# Mutating an antibody Fv against a bacterial NIL domain

A helical lysine, directly following another lysine, is the most distinctive residue of the site examined on this bacterial NIL domain-containing protein. Around the pair lie aromatic and aliphatic side chains and a loop bearing a glutamate. Every structure and every effect on binding described here was computed, and none was measured.

Target sequence: MLRKKVELIFPERLIKEPVIYQVGKKFRVVTNIFRADVNESKGWVILELDGEQEEIDKSIQYLKALGIEVKELED

Starting Fv: VH: EVQLVESGGGLVQPGGSLRLSCAASGFTSSDLELHWVRQAPGKGLEWLGEILMGTDLTDYADSVKGRFTISADTSKNTAYLQMNSLRAEDTAVYYCARGEEGSINWSLAYWGQGTLVTVSS VL: DIQMTQSPSSLSASVGDRVTITCRASQDIVFDLAWYQQKPGKAPKLLIYSIDNLASGVPSRFSGSGSGTDFTLTISSLQPEDFATYYCQQDADNTYTFGQGTKVEIK

Computed backbone of the complex, before any changes:
């Protein structure tokens, strides 16, 4: 089990979609929101993904495919 | 308008292989999921697997894992179901399906017409 | 895999009747449940998603309810065009299991 923090920038069309819920549903990861700044037009989230490396990689691939800007954070 | 059209069904011998196609139009990046579902004659619906279009990510039902492979050609907006080691119980109408345009959490709102696969000696 | 059990397996009813179909999940699926209608020779049609949300173009006589493991599809006043088989489907894990179906016949 590994923990990876990612910085997410949501396009406006995805702000009202349950993206983080879908990540935890589709992949074998636990999601933990460390910080969020979200309103009707802006979505910025620091998310921790807790799981096996393969599942974390799949989660990141999914987020990018949706059009979310993903920055992996160093720790 | 979202459209899904299956093709490639037919008669095949047990142990044989067949590739089905699902030609899709009108999809956006918001809904990546494309699913395969089958229905044996007189039976219920059985989910087979999915692909997240634009990625290599797939998942399969245990009943077909190892025998069936889902792939896609994004340039043709087409998904494929490769079926190997076919058995009589694989005889069914095969559907492709996906969710509503612009949503990531809706169930299967769009379905193709289905293509019949018959596995018989 | 999450198993979905529908009941009854079939029923006959008259136009205007209230029809109730149930679906039970083998474990808690929270709200990840959909209902489909399928007429002979046709592809399934989505009726309801997330337990109680009507899909686009579905008549208001259809409704869904339930929570956790027990879910209900209700047709408040059965119409001749509602002759079909109805399926529930869970969407709570990556197995996407359907119920066995309930055939509704109009007397």
């Amino acid at each position: 089990m590994l923990r990876k923090k990612v910085e997410l920038i949501f396009p406006e069309r995805l702000i009202k979609e349950p993206v983080i819920y879908q990540v935890g549903k589709k992949f074998r990861v636990v999601t933990n929101i460390f910080r969020a700044d979200v309103n009707e037009s802006k979505g910025w989230v620091i998310l921790e993904l807790d799981g096996e490396q393969e599942e974390i990689d799949k989660s990141i691939q999914y987020l990018k495919a949706l059009g979310i800007e993903v920055k992996e954070l160093e720790d | 308008e979202v459209q899904l059209v299956e093709s490639g069904g037919g008669l095949v011998q047990p142990g044989g292989s067949l590739r089905l196609s699902c030609a899709a139009s009108g999809f956006t990046s918001s809904d990546l999921e494309l699913h395969w579902v089958r229905q044996a004659p007189g039976k219920g619906l059985e989910w087979l697997g999915e692909i997240l279009m634009g990625t290599d990510l797939t998942d399969y039902a245990d009943s077909v894992k190892g025998r069936f492979t889902i792939s896609a050609d994004t340039s043709k907006n087409t998904a494929y179901l490769q079926m190997n080691s076919l058995r009589a119980e694989d005889t069914a109408v095969y559907y492709c399906a996906r969710g509503e345009e612009g949503s990531i959490n809706w169930s299967l709102a769009y379905w193709g017409q289905g293509t019949l696969v018959t596995v018989s000696s | 895999d999450i198993q979905m059990t529908q009941s009854p397996s079939s029923l006959s009813a008259s136009v205007g009747d209230r029809v109730t179909i149930t679906c039970r999940a083998s474990q808690d699926i929270v709200f990840d449940l959909a209902w489909y209608q399928q007429k002979p020779g046709k592809a399934p049609k989505l009726l309801i998603y997330s337990i109680d949300n009507l899909a686009s173009g579905v008549p208001s006589r259809f409704s869904g309810s339930g929570s956790g493991t027990d879910f209900t599809l209700t047709i408040s006043s059965l119409q001749p065009e509602d002759f079909a088989t109805y399926y529930c489907q869970q969407d709570a894990d990556n197995t996407y299991t359907f119920g066995q179906g309930t055939k509704v016949e109009i007397k």

Numbering runs sequentially along each chain rather than following an antibody scheme. Binder residues are labelled heavy or light, and unlabelled residues belong to the target. Each trial mutated the incumbent, the best design up to that point, and was compared with it.

## 1. Heavy T55V

Heavy T55, in CDR-H2, rested against the target's Q61. Replacing it with valine appeared to impair predicted binding. Valine only grazed Q61, and heavy L32 lost its packing on Y62, A65 and L66, although heavy I104 reached L66. The loss of that hydrophobic packing probably outweighed the gain, and the starting design remained the incumbent.

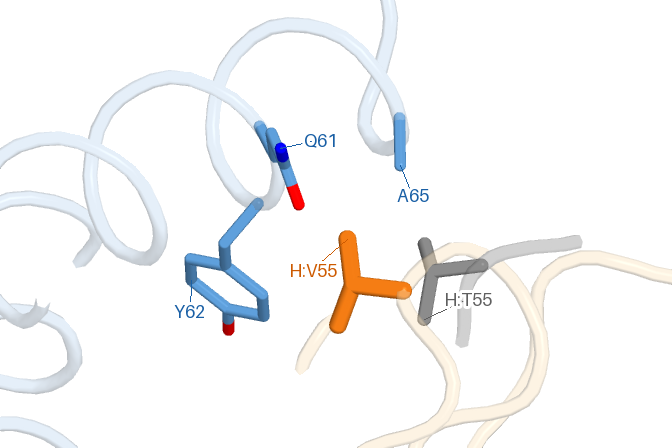
Heavy T55V near Q61, Y62 and A65, with the old side chain gray, the new one orange and target residues blue. Only one of the repeated predictions is pictured each time, with dashes for its possible hydrogen bonds; the discussion ignores those that don't recur across predictions.

## 2. Light N94F

Light N94, in CDR-L3, lay against K26 and hydrogen-bonded to its backbone. Phenylalanine in its place seemed unfavorable to modelled binding. The ring packed on K25 and K26 but could not supply the hydrogen bond, and heavy E33 stopped packing on K26. Nonpolar contact was apparently a poor exchange for the polar one.

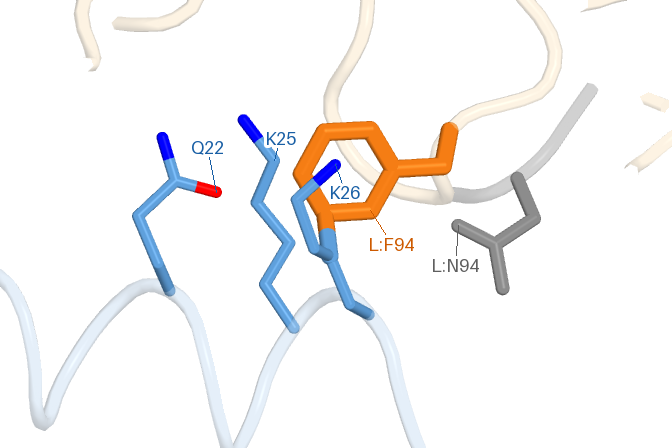
Light N94F beside Q22, K25 and K26.

## 3. Heavy L52I + L57I + I104V + W106E

Heavy L52 touched Y62, and heavy L57 touched F27, K58 and Q61. In CDR-H3, heavy I104 packed on E17, P18, V19 and Q22, with a backbone hydrogen bond to E17, while heavy W106 had no steady contact. Where these mutations were made, predicted affinity climbed, giving a new incumbent.

Heavy E106 formed salt bridges with K25 and K26, though light D91 lost its own with K25. Heavy V104 traded V19 for L66 and added a backbone hydrogen bond to Q22. The isoleucines kept the leucines' contacts apart from Q61. Charge pairing and a closer CDR-H3 fit were both plausible causes, but neither was isolated.

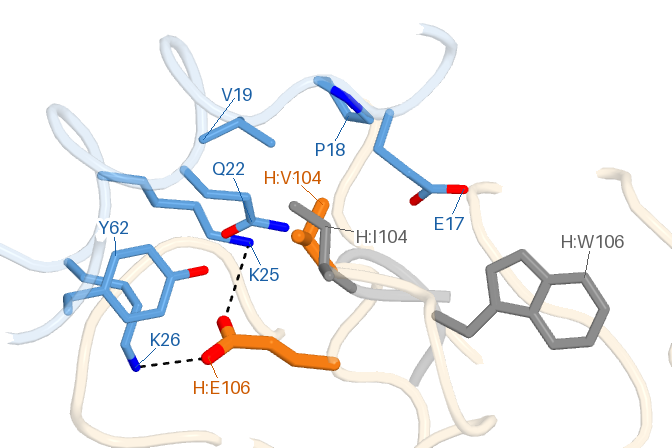
Heavy I104V and W106E with E17, P18, Q22, K25 and K26.

## 4. Heavy I57M + V104I + E106S + light D32E

Heavy I57 lay on F27 and K58, heavy V104 sat among E17, P18, Q22 and L66, and heavy E106 paired with both lysines. Light D32 bonded to Y21 and K25. With this set, the binder ended up binding worse in the model.

Heavy M57 and light E32 added packing, but heavy S106 had no steady contact and heavy I104 lacked the hydrogen bond to Q22. Heavy E50 also lost its salt bridge with K26. Although light D91 regained K25, poorer charge pairing around K26 may have contributed.

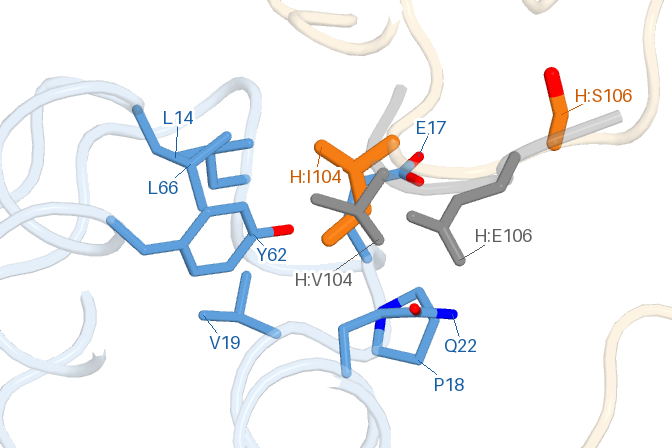
Heavy V104I and E106S with E17, P18, V19, Q22 and L66.

## 5. Heavy E33D + I52L + E106S + light D32E

Heavy E33 formed a salt bridge with K26 and heavy I52 touched Y62, while heavy E106 and light D32 engaged the target as before. The combination appeared to weaken computed binding. Heavy D33, heavy L52 and light E32 preserved their predecessors' contacts, but heavy S106 merely brushed K26, and light N94 and light Y96 lost their hydrogen bonds to that residue. This again suggested a role for the glutamate, although light D32E was also common to both trials.

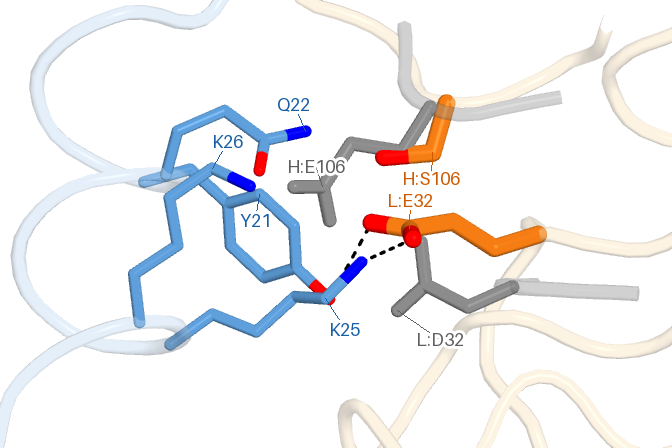
Light D32E and heavy E106S near Y21, Q22, K25 and K26.

## 6. Heavy G54Q + S103T + N105L + light D91L

Heavy G54 had no steady contact, heavy S103 hydrogen-bonded to E17, and heavy N105 skimmed E17 and Q22. Light D91 bonded to K25 through its backbone. Placed in the incumbent, these mutations seemed favorable to predicted binding, and all were carried forward.

Heavy T103 and light L91 kept the hydrogen bonds, heavy L105 also brushed P18, and heavy Q54 made no steady contact. Light Y96 now packed on K25 and hydrogen-bonded to it, while light D32 released Y21 and K25. The rearrangement around K25 may have helped, but no single mutation could be credited.

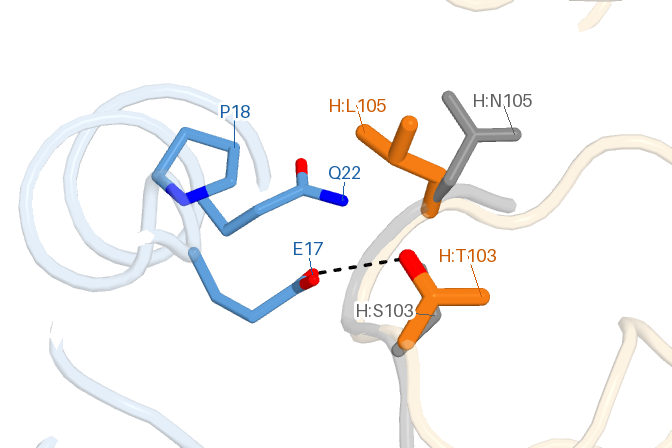
Heavy N105L and S103T beside E17, P18 and Q22.

## 7. Heavy V104Y

Heavy V104 packed on E17, P18, Q22 and L66, with backbone hydrogen bonds to E17 and Q22. Where tyrosine replaced it, predicted affinity fell sharply, and the complex could not be modelled with confidence. A space that had accepted valine and isoleucine was probably too tight for an aromatic ring.

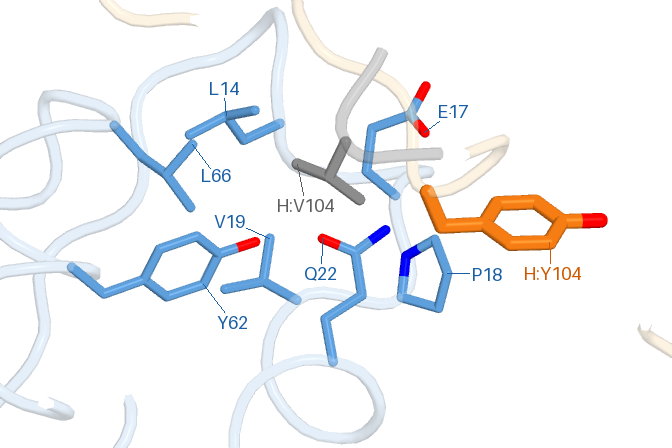
Heavy V104Y among L14, E17, P18, V19, Q22, Y62 and L66.

## 8. Heavy I52M

Heavy I52 now packed on K26 and Y62. With methionine there, the binder was predicted to bind worse. The longer side chain kept both contacts and reached F27, but heavy V104 stopped packing on E17. A small shift of the binder, or methionine's greater flexibility, may have cancelled the benefit of the extra reach.

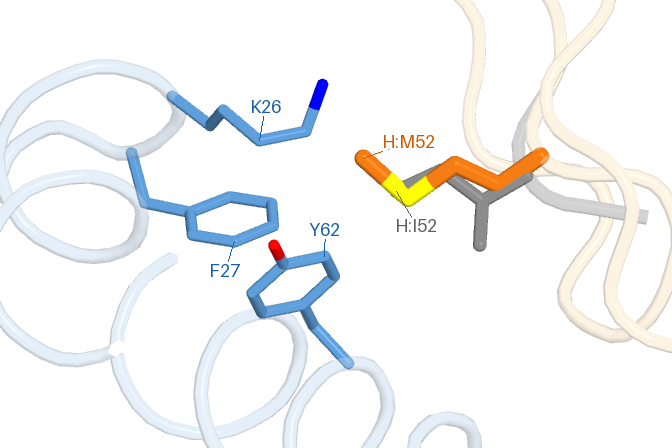
Heavy I52M against K26, F27 and Y62.

## 9. Heavy T55I + G99N + T103S + light N94S

Heavy T55 grazed Q61 and A65, heavy G99 had no steady contact, heavy T103 bonded to E17, and light N94 brushed K25. These mutations appeared to impair modelled binding. Heavy I55 packed on Q61, Y62 and A65, and heavy S103 kept its bond, while heavy N99 and light S94 had no steady partner. Light D32 regained Y21, but light Y96 released K25 and heavy I52 left K26. The added packing may not have repaid these losses at the lysines.

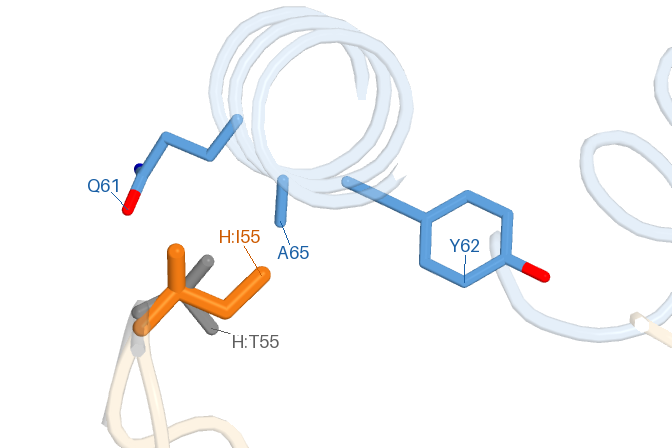
Heavy T55I near Q61, Y62 and A65.

## 10. Heavy E50P + T55S + G102Q + light F31M

Heavy E50 formed a salt bridge with K26, and light F31 packed on Y21. Heavy T55 lay loosely by Q61 and A65, and heavy G102 by E17. In the incumbent, this set seemed strongly unfavorable to predicted binding.

Heavy P50 and light M31 had no steady contacts, and heavy V104 lost its packing on E17 and its bond to Q22. Heavy S55 packed on Q61, while heavy Q102 only skimmed R13 and E17. Losing a charge pair and an aromatic contact was probably costly, and proline may also have distorted CDR-H2.

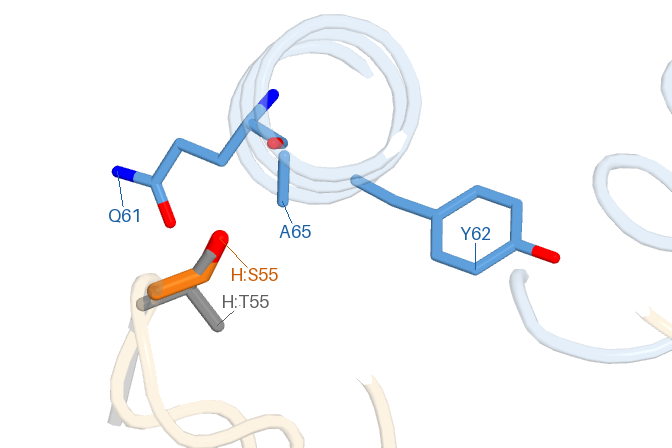
Heavy T55S near Q61, Y62 and A65.

## 11. Heavy T55A + G102N + light D93F + Y96L

Light Y96 hydrogen-bonded to both lysines and packed on K25. The other contacts were marginal: heavy T55 with Q61 and A65, heavy G102 with E17, and light D93 with K25. Where these residues were replaced, computed affinity slipped. Heavy A55 packed on Q61, and heavy N102 and light F93 remained peripheral. Light L96, having no hydroxyl, formed neither hydrogen bond and only grazed K25, which was the likeliest cause.

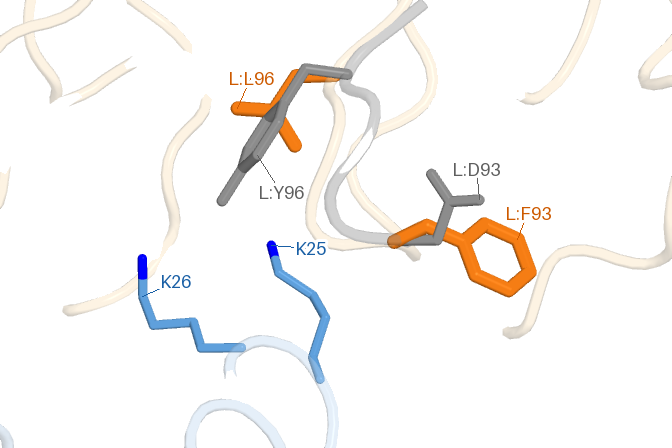
Light Y96L and D93F beside K25 and K26.

## 12. Heavy T103L + V104S + light F31V + Y96L

Heavy T103 bonded to E17, heavy V104 nestled among E17, P18, Q22 and L66, light F31 lay on Y21, and light Y96 held the lysines. With all four mutated, the binder ended up with far worse predicted binding, and no reliable arrangement of the complex emerged. Packing and hydrogen-bonding groups had been removed from both chains together, so the cost could not be apportioned.

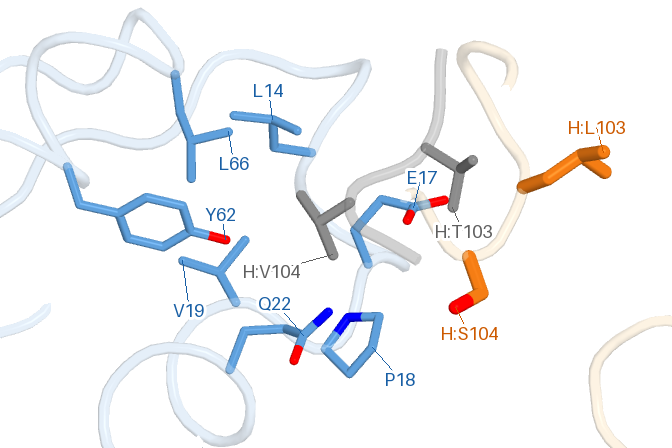
Heavy V104S and T103L laid onto the earlier design's pose, near E17, P18, Q22 and L66.

## 13. Heavy D31V

Heavy D31, in CDR-H1, had no steady contact with the target. Valine at this position appeared to improve predicted binding, and the variant became the incumbent. The valine had no steady partner either, and light Y96 lost its hydrogen bond to K26, so the contacts did not explain the gain.

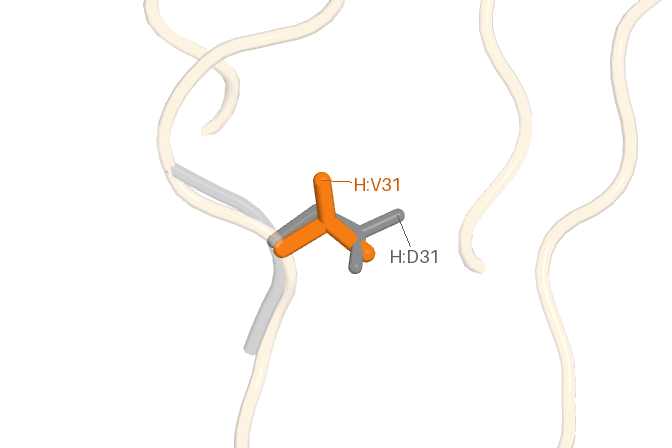
Heavy D31V, with no target residue close enough to be drawn.

## 14. Light L91F

Light L91 hydrogen-bonded to K25 through its backbone. Phenylalanine, placed in the incumbent, seemed unfavorable to computed binding. The backbone bond survived, but light Y96 switched its hydrogen bond from K25 to K26, heavy I57 left Q61, and heavy L105 left P18. The ring may have nudged the binder out of position without adding target contacts of its own.

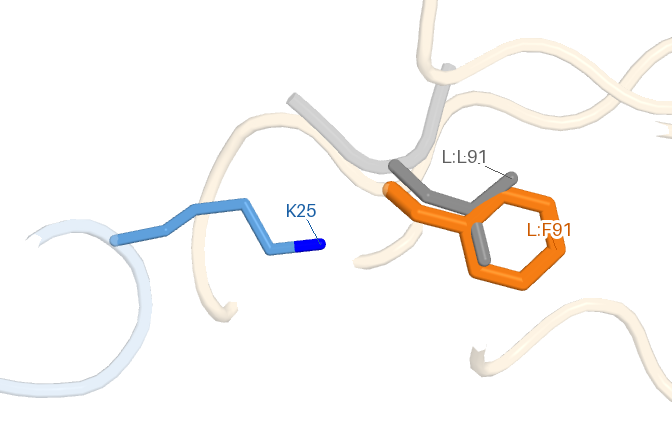
Light L91F beside K25.

## 15. Heavy T55I + light L91Y + A92F + D93S

Heavy T55 packed on Q61 and light L91 bonded to K25. Light A92 skimmed Y21 and K25, and light D93 skimmed K25. Where this set was introduced, predicted affinity dropped steeply.

Heavy I55 added Y62, light Y91 kept the backbone bond, light F92 packed on K25, and light S93 lost touch. Light D32 engaged Y21 and K25, but heavy L32, heavy I57 and heavy V104 lost packing on A65, Q61 and E17, respectively. Bulk in CDR-L3 may have loosened the heavy chain's fit.

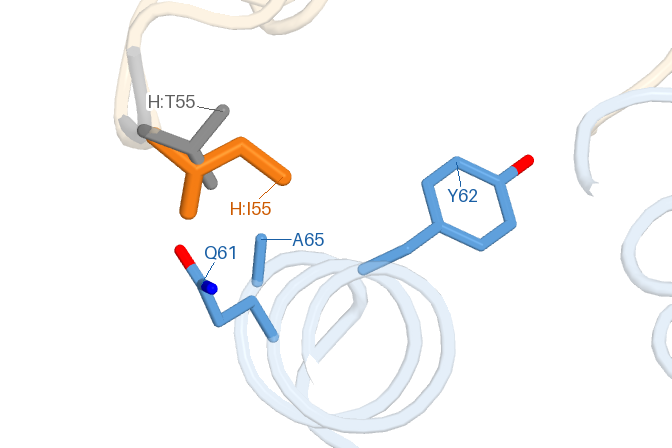
Heavy T55I near Q61, Y62 and A65.

## 16. Heavy L32M + E50T + T103R + light F31A

Heavy L32 packed on A65 and L66, heavy E50 paired with K26, heavy T103 bonded to E17, and light F31 lay on Y21. After these mutations, the binder bound worse in the model. Heavy M32 added Y62 and heavy R103 formed a salt bridge with E17, but heavy T50 and light A31 had no steady contacts, and heavy V104 lost its bond to Q22. As in trial 10, giving up the K26 salt bridge and the Y21 packing probably outweighed the gains.

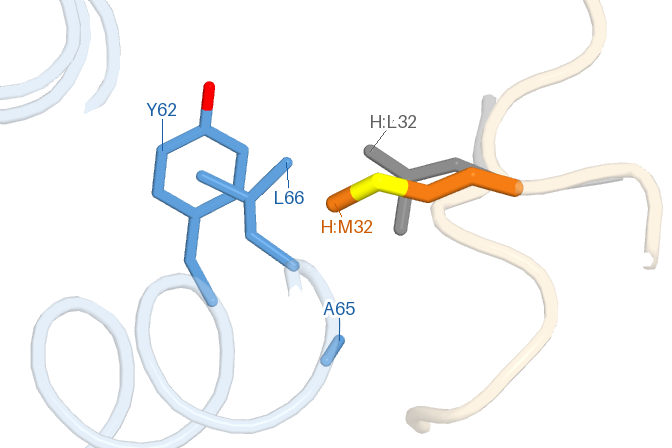
Heavy L32M against Y62, A65 and L66.

## 17. Heavy V104N

Heavy V104 still packed on E17, P18, Q22 and L66 and bonded to E17 and Q22. Asparagine appeared to impair predicted binding severely. It only brushed Q22, heavy T103 released E17, and light Y96 released K25, although heavy L32 gained Y62. Because asparagine is close to valine in size, the result suggested that this position needed nonpolar character as well as compactness.

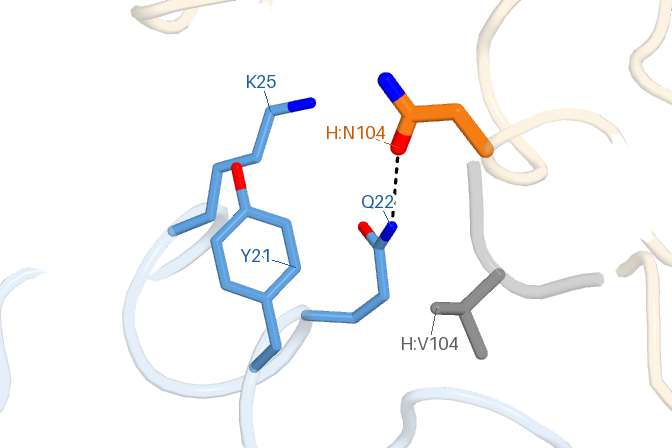
Heavy V104N near Y21, Q22 and K25, with the old binder laid onto the new pose.

## 18. Heavy G99N + S107Y + light A92L + D93S

Heavy G99 and heavy S107 had no steady contacts, light A92 grazed Y21 and K25, and light D93 grazed K25. In the incumbent, these mutations seemed unfavorable to modelled binding. Heavy N99, heavy Y107 and light S93 found no steady partner. Light L92 packed on K25, while light Y96 lost both its packing and its hydrogen bond there, possibly an unequal trade.

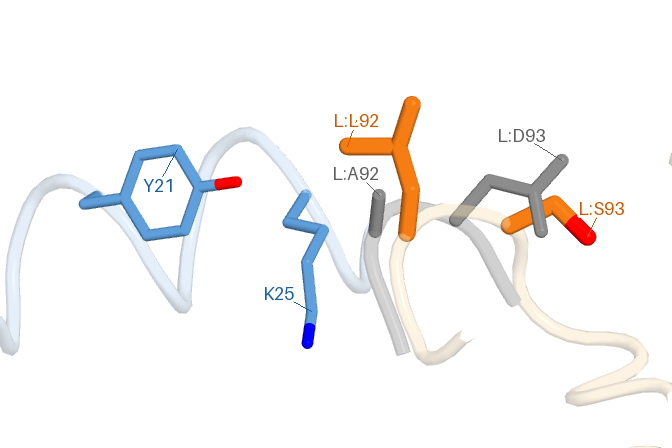
Light A92L and D93S beside Y21 and K25.

## The final design and what the target wants

The best design came from trial 13 and was predicted to bind far better than the start, with a confidently modelled interface. It carried heavy D31V + L52I + G54Q + L57I + S103T + I104V + N105L + W106E and light D91L.

Final Fv: VH: EVQLVESGGGLVQPGGSLRLSCAASGFTSSVLELHWVRQAPGKGLEWLGEIIMQTDITDYADSVKGRFTISADTSKNTAYLQMNSLRAEDTAVYYCARGEEGTVLESLAYWGQGTLVTVSS VL: DIQMTQSPSSLSASVGDRVTITCRASQDIVFDLAWYQQKPGKAPKLLIYSIDNLASGVPSRFSGSGSGTDFTLTISSLQPEDFATYYCQQLADNTYTFGQGTKVEIK

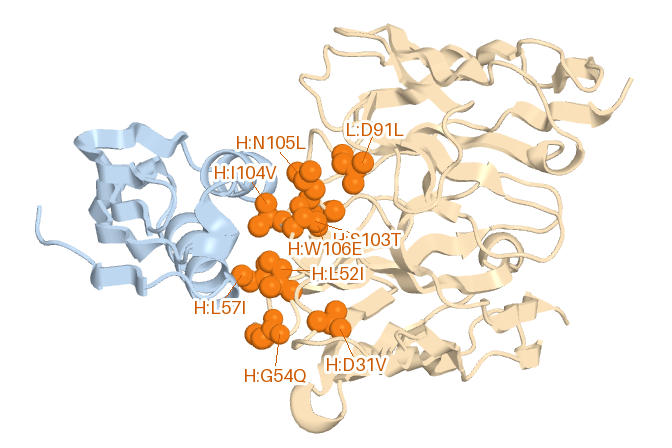
The final complex, with the target pale blue, the binder pale orange and side chains differing from the start as orange spheres.

The predictions favored a compact, branched, nonpolar residue at heavy 104, packed among E17, P18, Q22 and L66, with a hydroxyl at heavy 103 bonding to E17. They also favored surrounding the lysines with complementary groups: glutamates at heavy 33 and 50 for K26, another at heavy 106 for both K25 and K26, and tyrosine at light 96 for K25. Phenylalanine at light 31 covered Y21, while aliphatic residues at heavy 32, 52 and 57 covered A65, L66, F27 and the neighbouring side chains. Support for many of these preferences came only from combined mutations.

The clearest choices to avoid were a bulky or polar residue at heavy 104, phenylalanine at light 91 or 94, methionine at heavy 52, and valine in place of threonine at heavy 55. Added local contact often came with losses elsewhere, and the predictions generally favored designs that kept CDR-H3 seated and the lysines engaged together.